Designing a minibinder against an IclR-type helix-turn-helix protein from Tistrella

This site posed a problem of mixed chemistry. Its few nonpolar side chains lay among many arginines and a lysine, so a binder had to cover greasy surface while accommodating long, flexible, positively charged neighbours. The target was an HTH iclR-type domain-containing protein from Tistrella, possibly just one domain of it, and the binder had 71 residues. All structures and binding changes described here were computed, not observed in an experiment.

Target sequence: MQQVADQLLTLLRERPVASIADIVSACDCSPGDAMVAIKHLVRNGYLGRDAAGYCLTRDGEQAPDAGRRPKRGPAGPRSDAMLQRMWQSMRIRRRFGIEGILDDALRQTDRHPRRLVMTYIRPLTLAGYLIELPRPPTGGRVWQLVRDTGPLAPTVRRPAGVVHDNNTGEDFPC

Starting binder: RRSFRDLRRRFVRRLSPSDSRRHRGDFIVFLGDDDDDDDDDDEDEEEDFDFFLDLLRYLGLFRRFYRFYYQ

Here is the predicted structure of the unmutated complex.
């Protein structure tokens, strides 16, 4: 795993984008091993995904050592203001994907912004505020807001596993 | 409540062991990877789903998974 990740970083410094097929061929690894390496590098913020395949991010271009396993970077900080913006985005859009919430509520400087959005979407779905709609094979995941109690964003309370509604004062398990 | 992780594992169990291209083995390796770094990150089912779909597309199994998922 670590060896394939290092090979992949080296490969992408020499070419702007590589598909899974390119990676399997160039790194002489199984498709499963290739995907594990891709997952690790994306989670660490060194790779991005686009329509043509995988590419280095700015952080990946600046990672200096092809012989080291890249470390997984932390997600950016979560704040009450950020959660309130996500909630407001959901209320305005009513039906949305990750990208809409990212555009409305996250900044370009937030690390792992898709993960930040999902850490709010998932508990809200489990608590009954959102439902996930069927998605086409070529589209992203889509949710719909079905419980809108008001302007104040619900608070996810971990590890207790509840969503606290700041408009009504109710708690919902998640 | 069934998670996406459970759905992926059920699909992989339905793959034929006799497939000479060893598709099941690649999914077992991918699904068995548990990156336990010290970060605050929780489960990220959206990212994992996209990675899983990319592997399905490469291996030619996307249509089969789509039928399973929407049955």
């Amino acid at each position: 795993m670590q060896q394939v990740a290092d090979q992949l970083l080296t490969l992408l410094r020499e070419r702007p984008v590589a598909s899974i097929a390119d990676i399997v061929s160039a790194c002489d690894c199984s498709p499963g091993d290739a995907m594990v390496a891709i997952k690790h590098l994306v989670r660490n913020g060194y790779l991005g995904r686009d329509a043509a395949g995988y590419c280095l991010t700015r952080d990946g271009e600046q990672a200096p050592d092809a012989g080291r396993r890249p470390k997984r970077g932390p997600a950016g900080p979560r704040s009450d203001a950020m959660l309130q913006r996500m909630w407001q985005s959901m209320r305005i859009r009513r039906r949305f994907g990750i990208e809409g919430i990212l555009d409305d509520a996250l900044r370009q400087t937030d690390r792992h912004p898709r993960r930040l959005v999902m850490t709010y979407i998932r508990p809200l779905t489990l608590a009954g505020y959102l439902i996930e709609l069927p998605r086409p094979p070529t589209g992203g995941r889509v949710w719909q807001l079905v419980r809108d109690t008001g302007p104040l964003a619900p608070t996810v309370r971990r590890p207790a596993g509840v969503v606290h509604d700041n408009n009504t004062g109710e708690d919902f398990p998640c | 409540r069934r998670s996406f992780r459970d759905l992926r594992r059920r699909f992989v169990r339905r793959l034929s062991p006799s497939d000479s291209r060893r598709h099941r083995g690649d999914f077992i390796v991918f699904l068995g990877d548990d990156d336990d770094d010290d970060d605050d990150d929780d489960e990220d089912e959206e990212e994992d789903f996209d990675f899983f779909l990319d592997l399905l597309r490469y291996l030619g199994l996307f249509r089969r998974f789509y039928r399973f998922y929407y049955q």

In the starting model, binder helices 2 and 3 lay against target P31, M35 and K39, while acidic side chains reached toward the surrounding arginines. Below, residues belong to the binder unless marked as the target's.

1. With R1→S/D34→V in the binder, predicted affinity rose. Position 1 made no lasting contact either way. On helix 2, V34 grazed target K39, which the aspartate had not engaged, and D44 gained a backbone hydrogen bond to target R43. Valine may have suited the lysine's hydrocarbon stem, though neither change was tested alone. This became the running best.

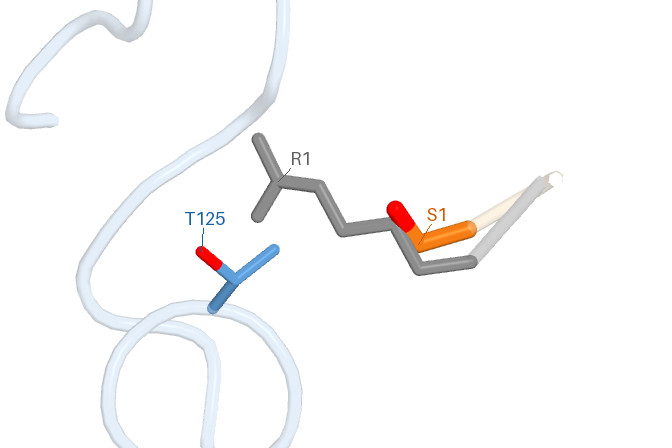
R1→S near target T125, with the old binder laid onto the new pose; in close-ups the old side chain is gray, the new one orange and target residues blue. Dashes in these pictures mark polar contacts in a single prediction; a bond that most other predictions lack is treated as absent in the text.

2. L7→T/D50→E seemed to hurt predicted binding badly, and was dropped. L7 in helix 1 had made no stable contact, while D50 in helix 3 had formed a salt bridge with target R135. The candidate could not be placed reliably, so no new contacts were available to explain the loss.

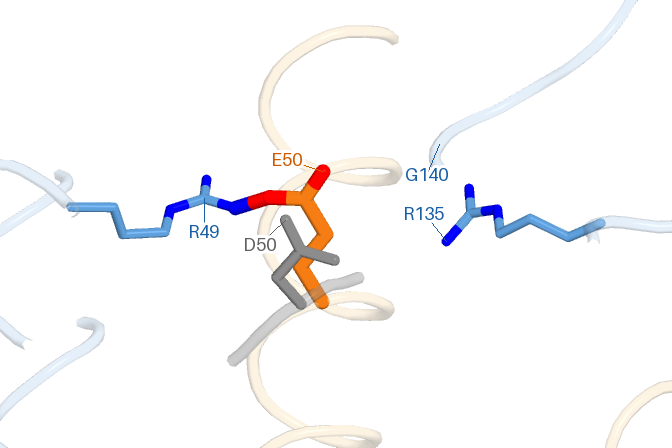
D50→E with target R49, R135 and G140.

3. The F4→P/D42→E/D44→E variant was predicted to bind far less strongly than the running best, and was discarded. F4 had rested against target R141 and D42 against target M118, while D44 had bridged target R43 and R72. Again no dependable pose emerged. Proline could have disturbed helix 1, or the longer acid at 44 could have fitted its arginines poorly.

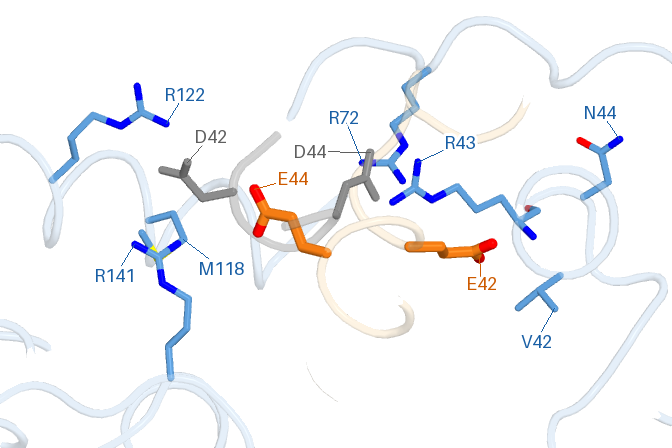
D44→E/D42→E laid onto the earlier design's pose, with target V42, R43, N44, R72, M118, R122 and R141.

4. D40→A/D50→E/F51→L left the design a stronger binder in the model, and all three were kept. On helix 3, L51 retained the phenylalanine's contacts with target M35 and K39 and exchanged target V42 for Y54. F30 and V34 settled against target K39, suggesting that the smaller leucine let helix 2 sit closer. Loop position 40 remained marginal. E50 gave up the bridge to target R135, so neither that bridge nor the shorter acid was essential.

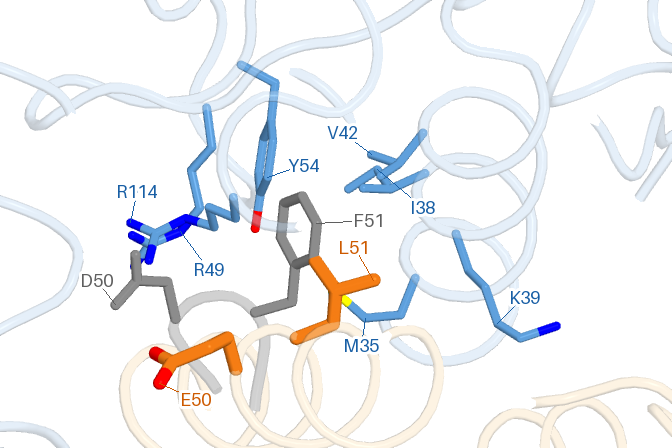
F51→L/D50→E with target M35, I38, K39, V42, R49, Y54 and R114.

5. Set against the running best, F30→L/D41→E/E50→D was a much weaker predicted binder, and was rejected. F30 had spanned target M35, V36 and K39, whereas leucine held none of them. E41 only brushed target R115, and the binder shifted, loosening the contacts of D33 and V34. D50 regained target R135, but I suspect that losing the broad aromatic face at 30 mattered more.

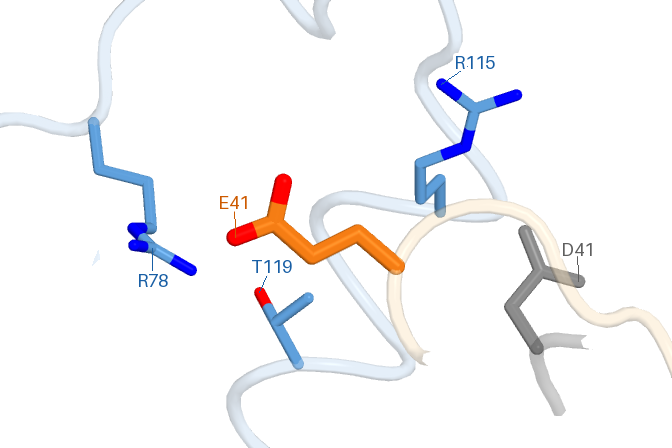
D41→E with target R78, R115 and T119, the old binder laid onto the new pose.

6. Putting in A40→W/E46→D/Y66→S lowered predicted affinity, and the running best stood. W40 made a backbone hydrogen bond to target R122, and D46 formed a salt bridge with target R135 where E46 had only skimmed target R141. Position 66 stayed clear. However, the pose moved, pulling F30 off target V36 and K39. The new polar contacts apparently did not repay the disturbance to helix 2.

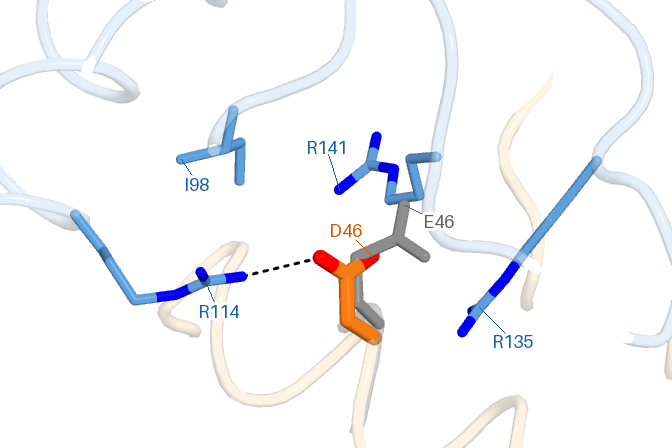
E46→D with target I98, R114, R135 and R141, the old binder laid onto the new pose.

7. F4→W/D48→G looked binding-neutral in the model and was not adopted. Position 4 lost a faint contact with target R141, and glycine removed the salt bridge from 48 to target R43. In the shifted pose E47 paired with target R72, so one acid may have compensated for another.

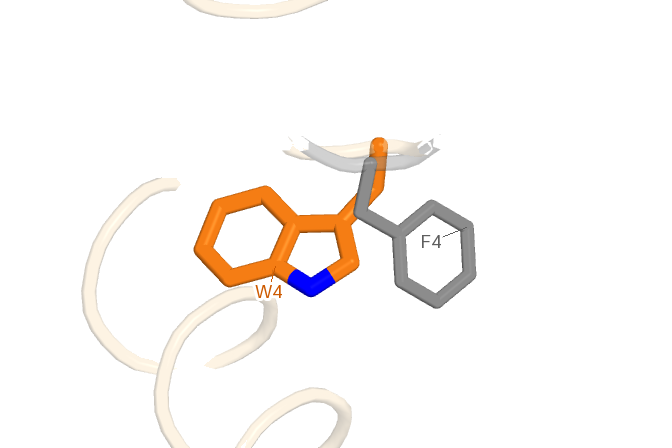
F4→W, with the old binder laid onto the new pose and no target residue close enough to draw.

8. The D33→A/D42→E/Y70→E variant was expected to bind more strongly, and became the running best. A33 gave up a salt bridge to target K39 and a hydrogen bond to target H40, instead nestling against target V36 and K39. With the binder repositioned, D37 and D48 took over the lysine's charge. E42 reached target M118 and R122, which the shorter aspartate had been missing, while E70 lost a slight contact with the target loop around R135. Better packing and longer reach were both plausible contributors.

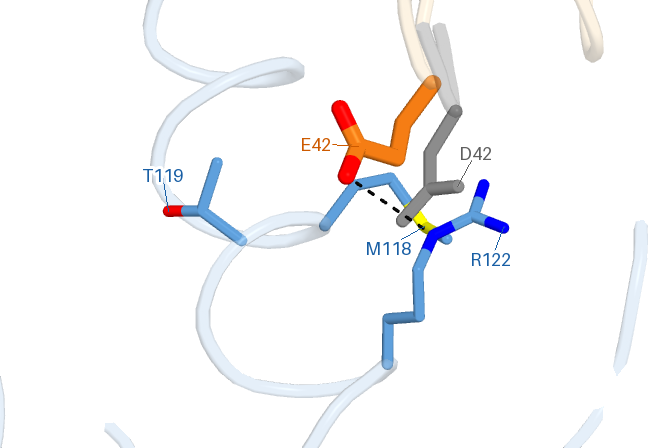
D42→E with target M118, T119 and R122, the old binder laid onto the new pose.

9. D48→I/F49→L/L55→F left a weaker binder by prediction, and was set aside. In helix 3, isoleucine could not replace the salt bridges from D48 to target K39 and R43, and L49 lost the phenylalanine's contact with target R135. F55 added target P31 to the leucine's contact with target M35, but L51 came off target M35 and I38. The losses at 48 and 49 may have outweighed the extra coverage.

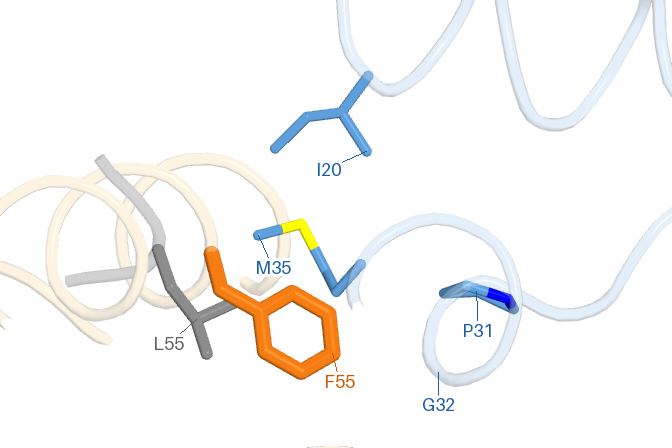
L55→F with target I20, P31, G32 and M35.

10. Compared with the running best, F49→P/R57→M/Y69→W was computed to be far weaker, and was dropped. Methionine removed a positive charge from beside target R49, but positions 49 and 69 both let go of target R135. The pose shifted and D37 lost its bridges to target K39 and R43. Proline, which cannot donate a backbone hydrogen bond, may have distorted helix 3.

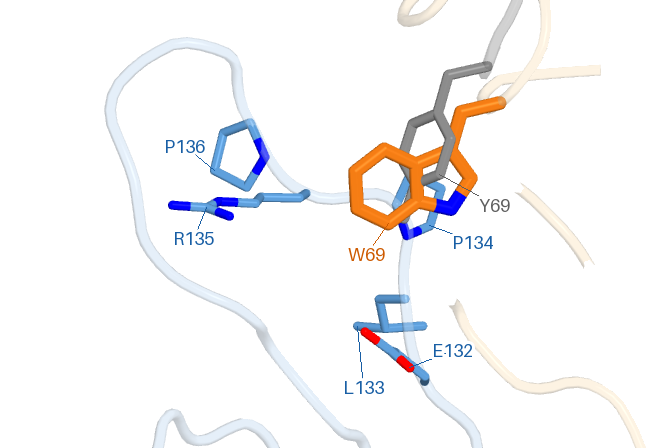
Y69→W with target E132, L133, P134, R135 and P136.

11. With F30→N/E46→K/E50→K, predicted affinity fell steeply, and nothing was kept. No trustworthy pose was found. F30 had covered target M35 and K39, E46 had engaged target R135 and R141, and E50 had lain near target R49. Removing the aromatic ring and putting lysines beside arginines were both likely liabilities.

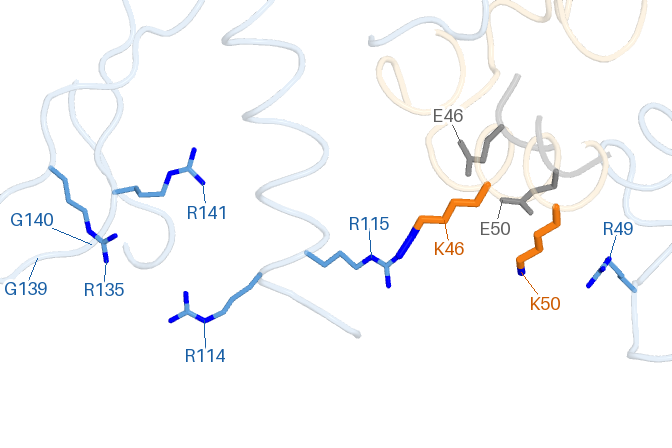
E50→K/E46→K with target R49, R114, R115, R135, G139, G140 and R141.

12. D26→Y/E43→F/E46→N seemed neutral for predicted binding, so the running best stayed. Y26 lay against target S30 and P31 but lacked the aspartate's hydrogen bond to the target G32 backbone. F43 leaned on target R115, which the glutamate had only grazed, and N46 lost the bridge to target R135. New packing may have offset the polar losses in this shifted pose.

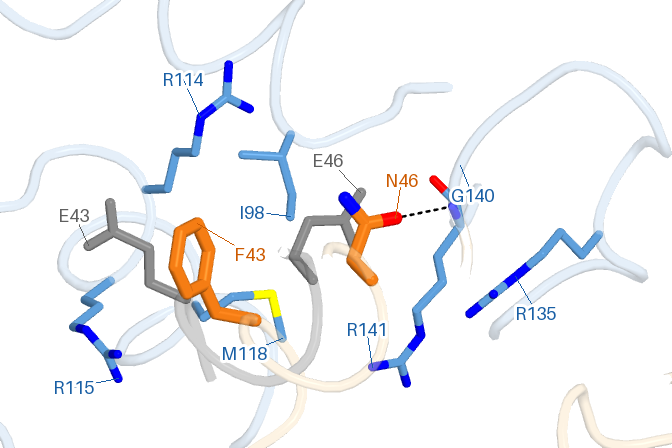
E46→N/E43→F with target I98, R114, R115, M118, R135, G140 and R141.

13. The S20→A/L55→F/E70→Y variant was modelled as binding more strongly, and replaced the running best. F55 again covered both target P31 and M35, this time with D48 and F49 still present, and V29 came against target G32. A20 made no contact, though alanine generally favours a helix, and the restored Y70 brushed target P134 and R135. The larger ring was the most visible gain, but it was not isolated.

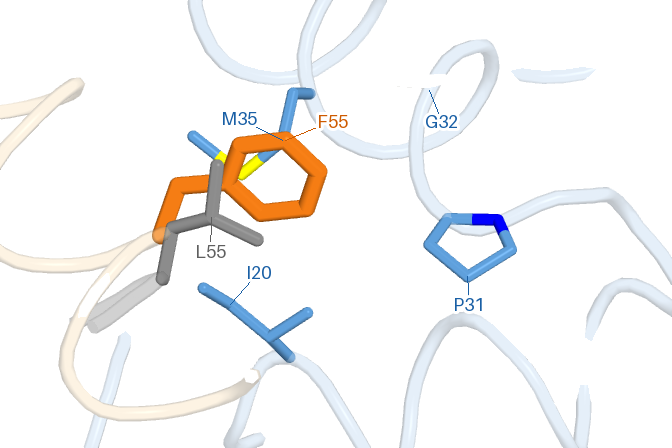
L55→F with target I20, P31, G32 and M35.

14. L7→T/F62→Y left an equally good predicted binder and was not taken up. Neither position, in helices 1 and 4, held the target before or after, although the pose moved and E46 left target M118. Both changes from candidate 2 had now been tolerated separately, so that loss presumably depended on their combination or background.

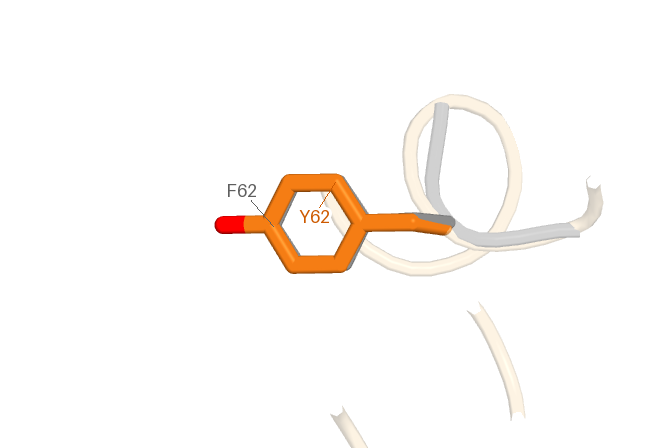
F62→Y, with the old binder laid onto the new pose and no target residue close enough to draw.

15. Against the running best, D26→H/L51→V/Y66→F was a much weaker binder in the model, and was rejected. H26 preserved the aspartate's contacts with target P31 and G32, and position 66 stayed free. V51 touched target I38 but lost the leucine's hold on target K39 and Y54, and the binder shifted. Valine, shorter and less comfortable in a helix, was the likeliest cause.

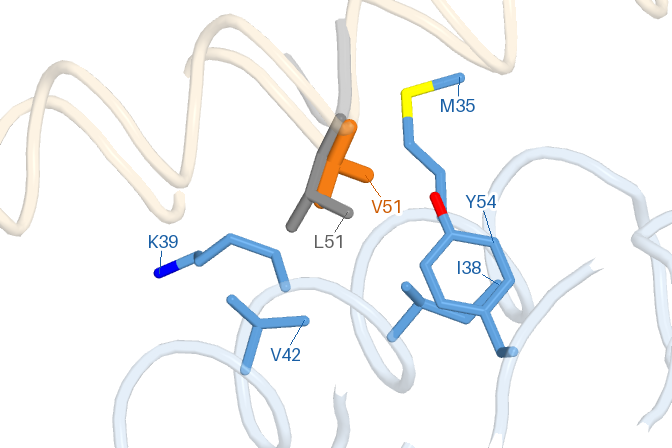
L51→V with target M35, I38, K39, V42 and Y54, the old binder laid onto the new pose.

16. When F4→D/D54→Q/Y69→W went in, predicted affinity held, and the running best was retained. Positions 4 and 69 were off the interface throughout. Q54 replaced the salt bridge to target R49 with a hydrogen bond and lost target Y54, while F30 gained target V36. A neutral polar partner apparently sufficed for this arginine.

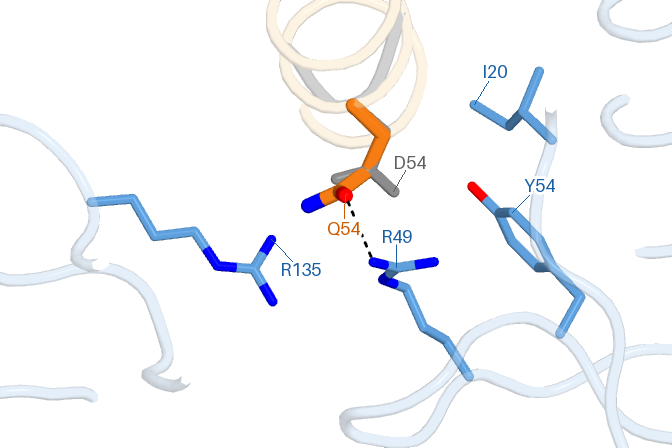
D54→Q with target I20, R49, Y54 and R135, the old binder laid onto the new pose.

17. D37→N/E43→Q/Y69→I appeared to hurt computed binding, and was discarded. Loop residue D37 had bridged target K39 and R43, whereas asparagine kept only a hydrogen bond to the latter. Q43 left target R115, and D41 lost its bridge there as the pose moved. I69 newly reached target L152. Since position 43 had tolerated phenylalanine, the lost charge at 37 was the stronger suspect.

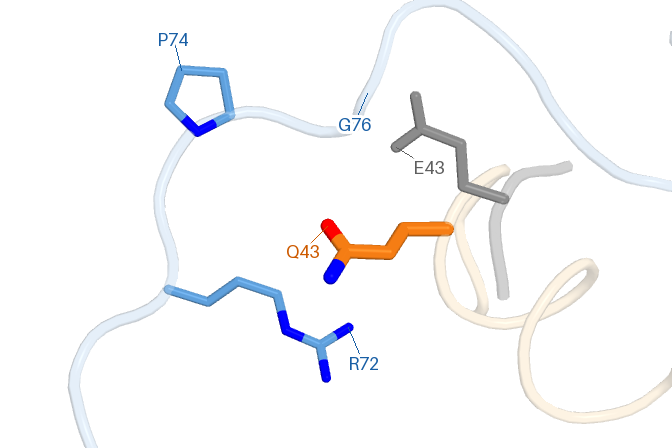
E43→Q with target R72, P74 and G76, the old binder laid onto the new pose.

18. The F62→Y/Y66→R variant was predicted to bind about as strongly as the running best, and was not adopted. Neither helix 4 position engaged the target before or after, which may be why the added positive charge was tolerated. A shift took E46 off target M118 and R122 at no evident cost.

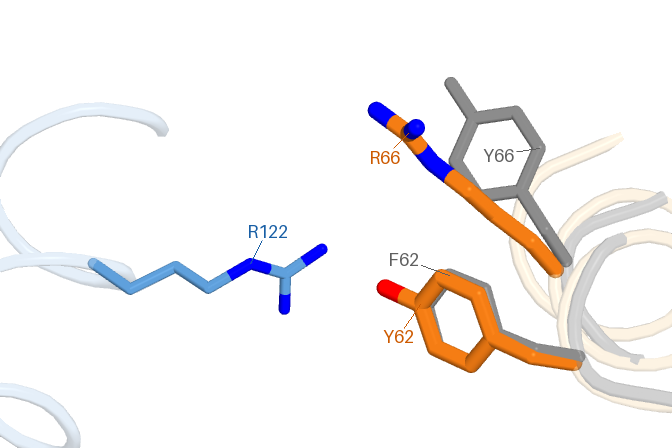
Y66→R/F62→Y with target R122, the old binder laid onto the new pose.

The best design overall was candidate 13, which had a confidently modelled interface and far better predicted binding than the start. It carried R1→S/S20→A/D33→A/D34→V/D40→A/D42→E/D50→E/F51→L/L55→F.

Final binder: SRSFRDLRRRFVRRLSPSDARRHRGDFIVFLGAVDDDDDADEEDEEEDFELFLDFLRYLGLFRRFYRFYYQ

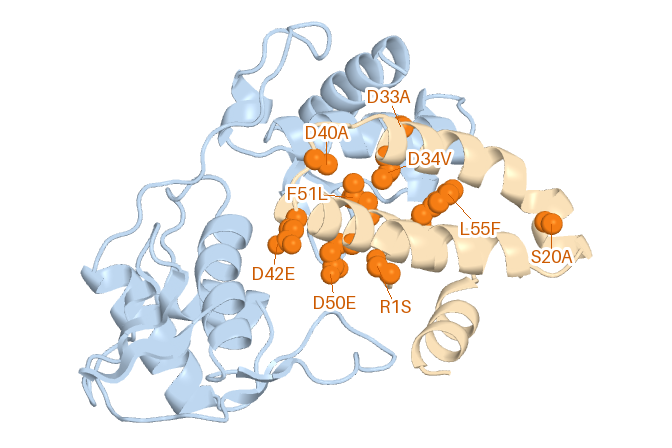
The whole final complex, with the target pale blue, the binder pale orange and side chains that differ from the start as orange spheres.

Changes always came in groups, so the lessons for single positions are inferences. The predictions favoured a nonpolar core on helices 2 and 3: phenylalanine at 30 over target M35 and K39, leucine at 51 against target K39 and Y54, and phenylalanine at 55 over target P31 and M35. Small nonpolar residues at 33 and 34 suited target V36 and the stem of K39. Y58, never varied, covered target I20, A21 and P31.

Around that core they favoured acids, notably D37 for target K39 and R43, E42 for target R122, and D44 for target R43, R72 and R115. Individual charges at 43, 46, 48 and 54 could be lost in some settings, and positions 4, 62 and 66 accepted varied side chains. The predictions argued against shrinking 30 or taking 51 down to valine, neutralising 37, putting proline into the helices, and pointing lysines at the target's arginines.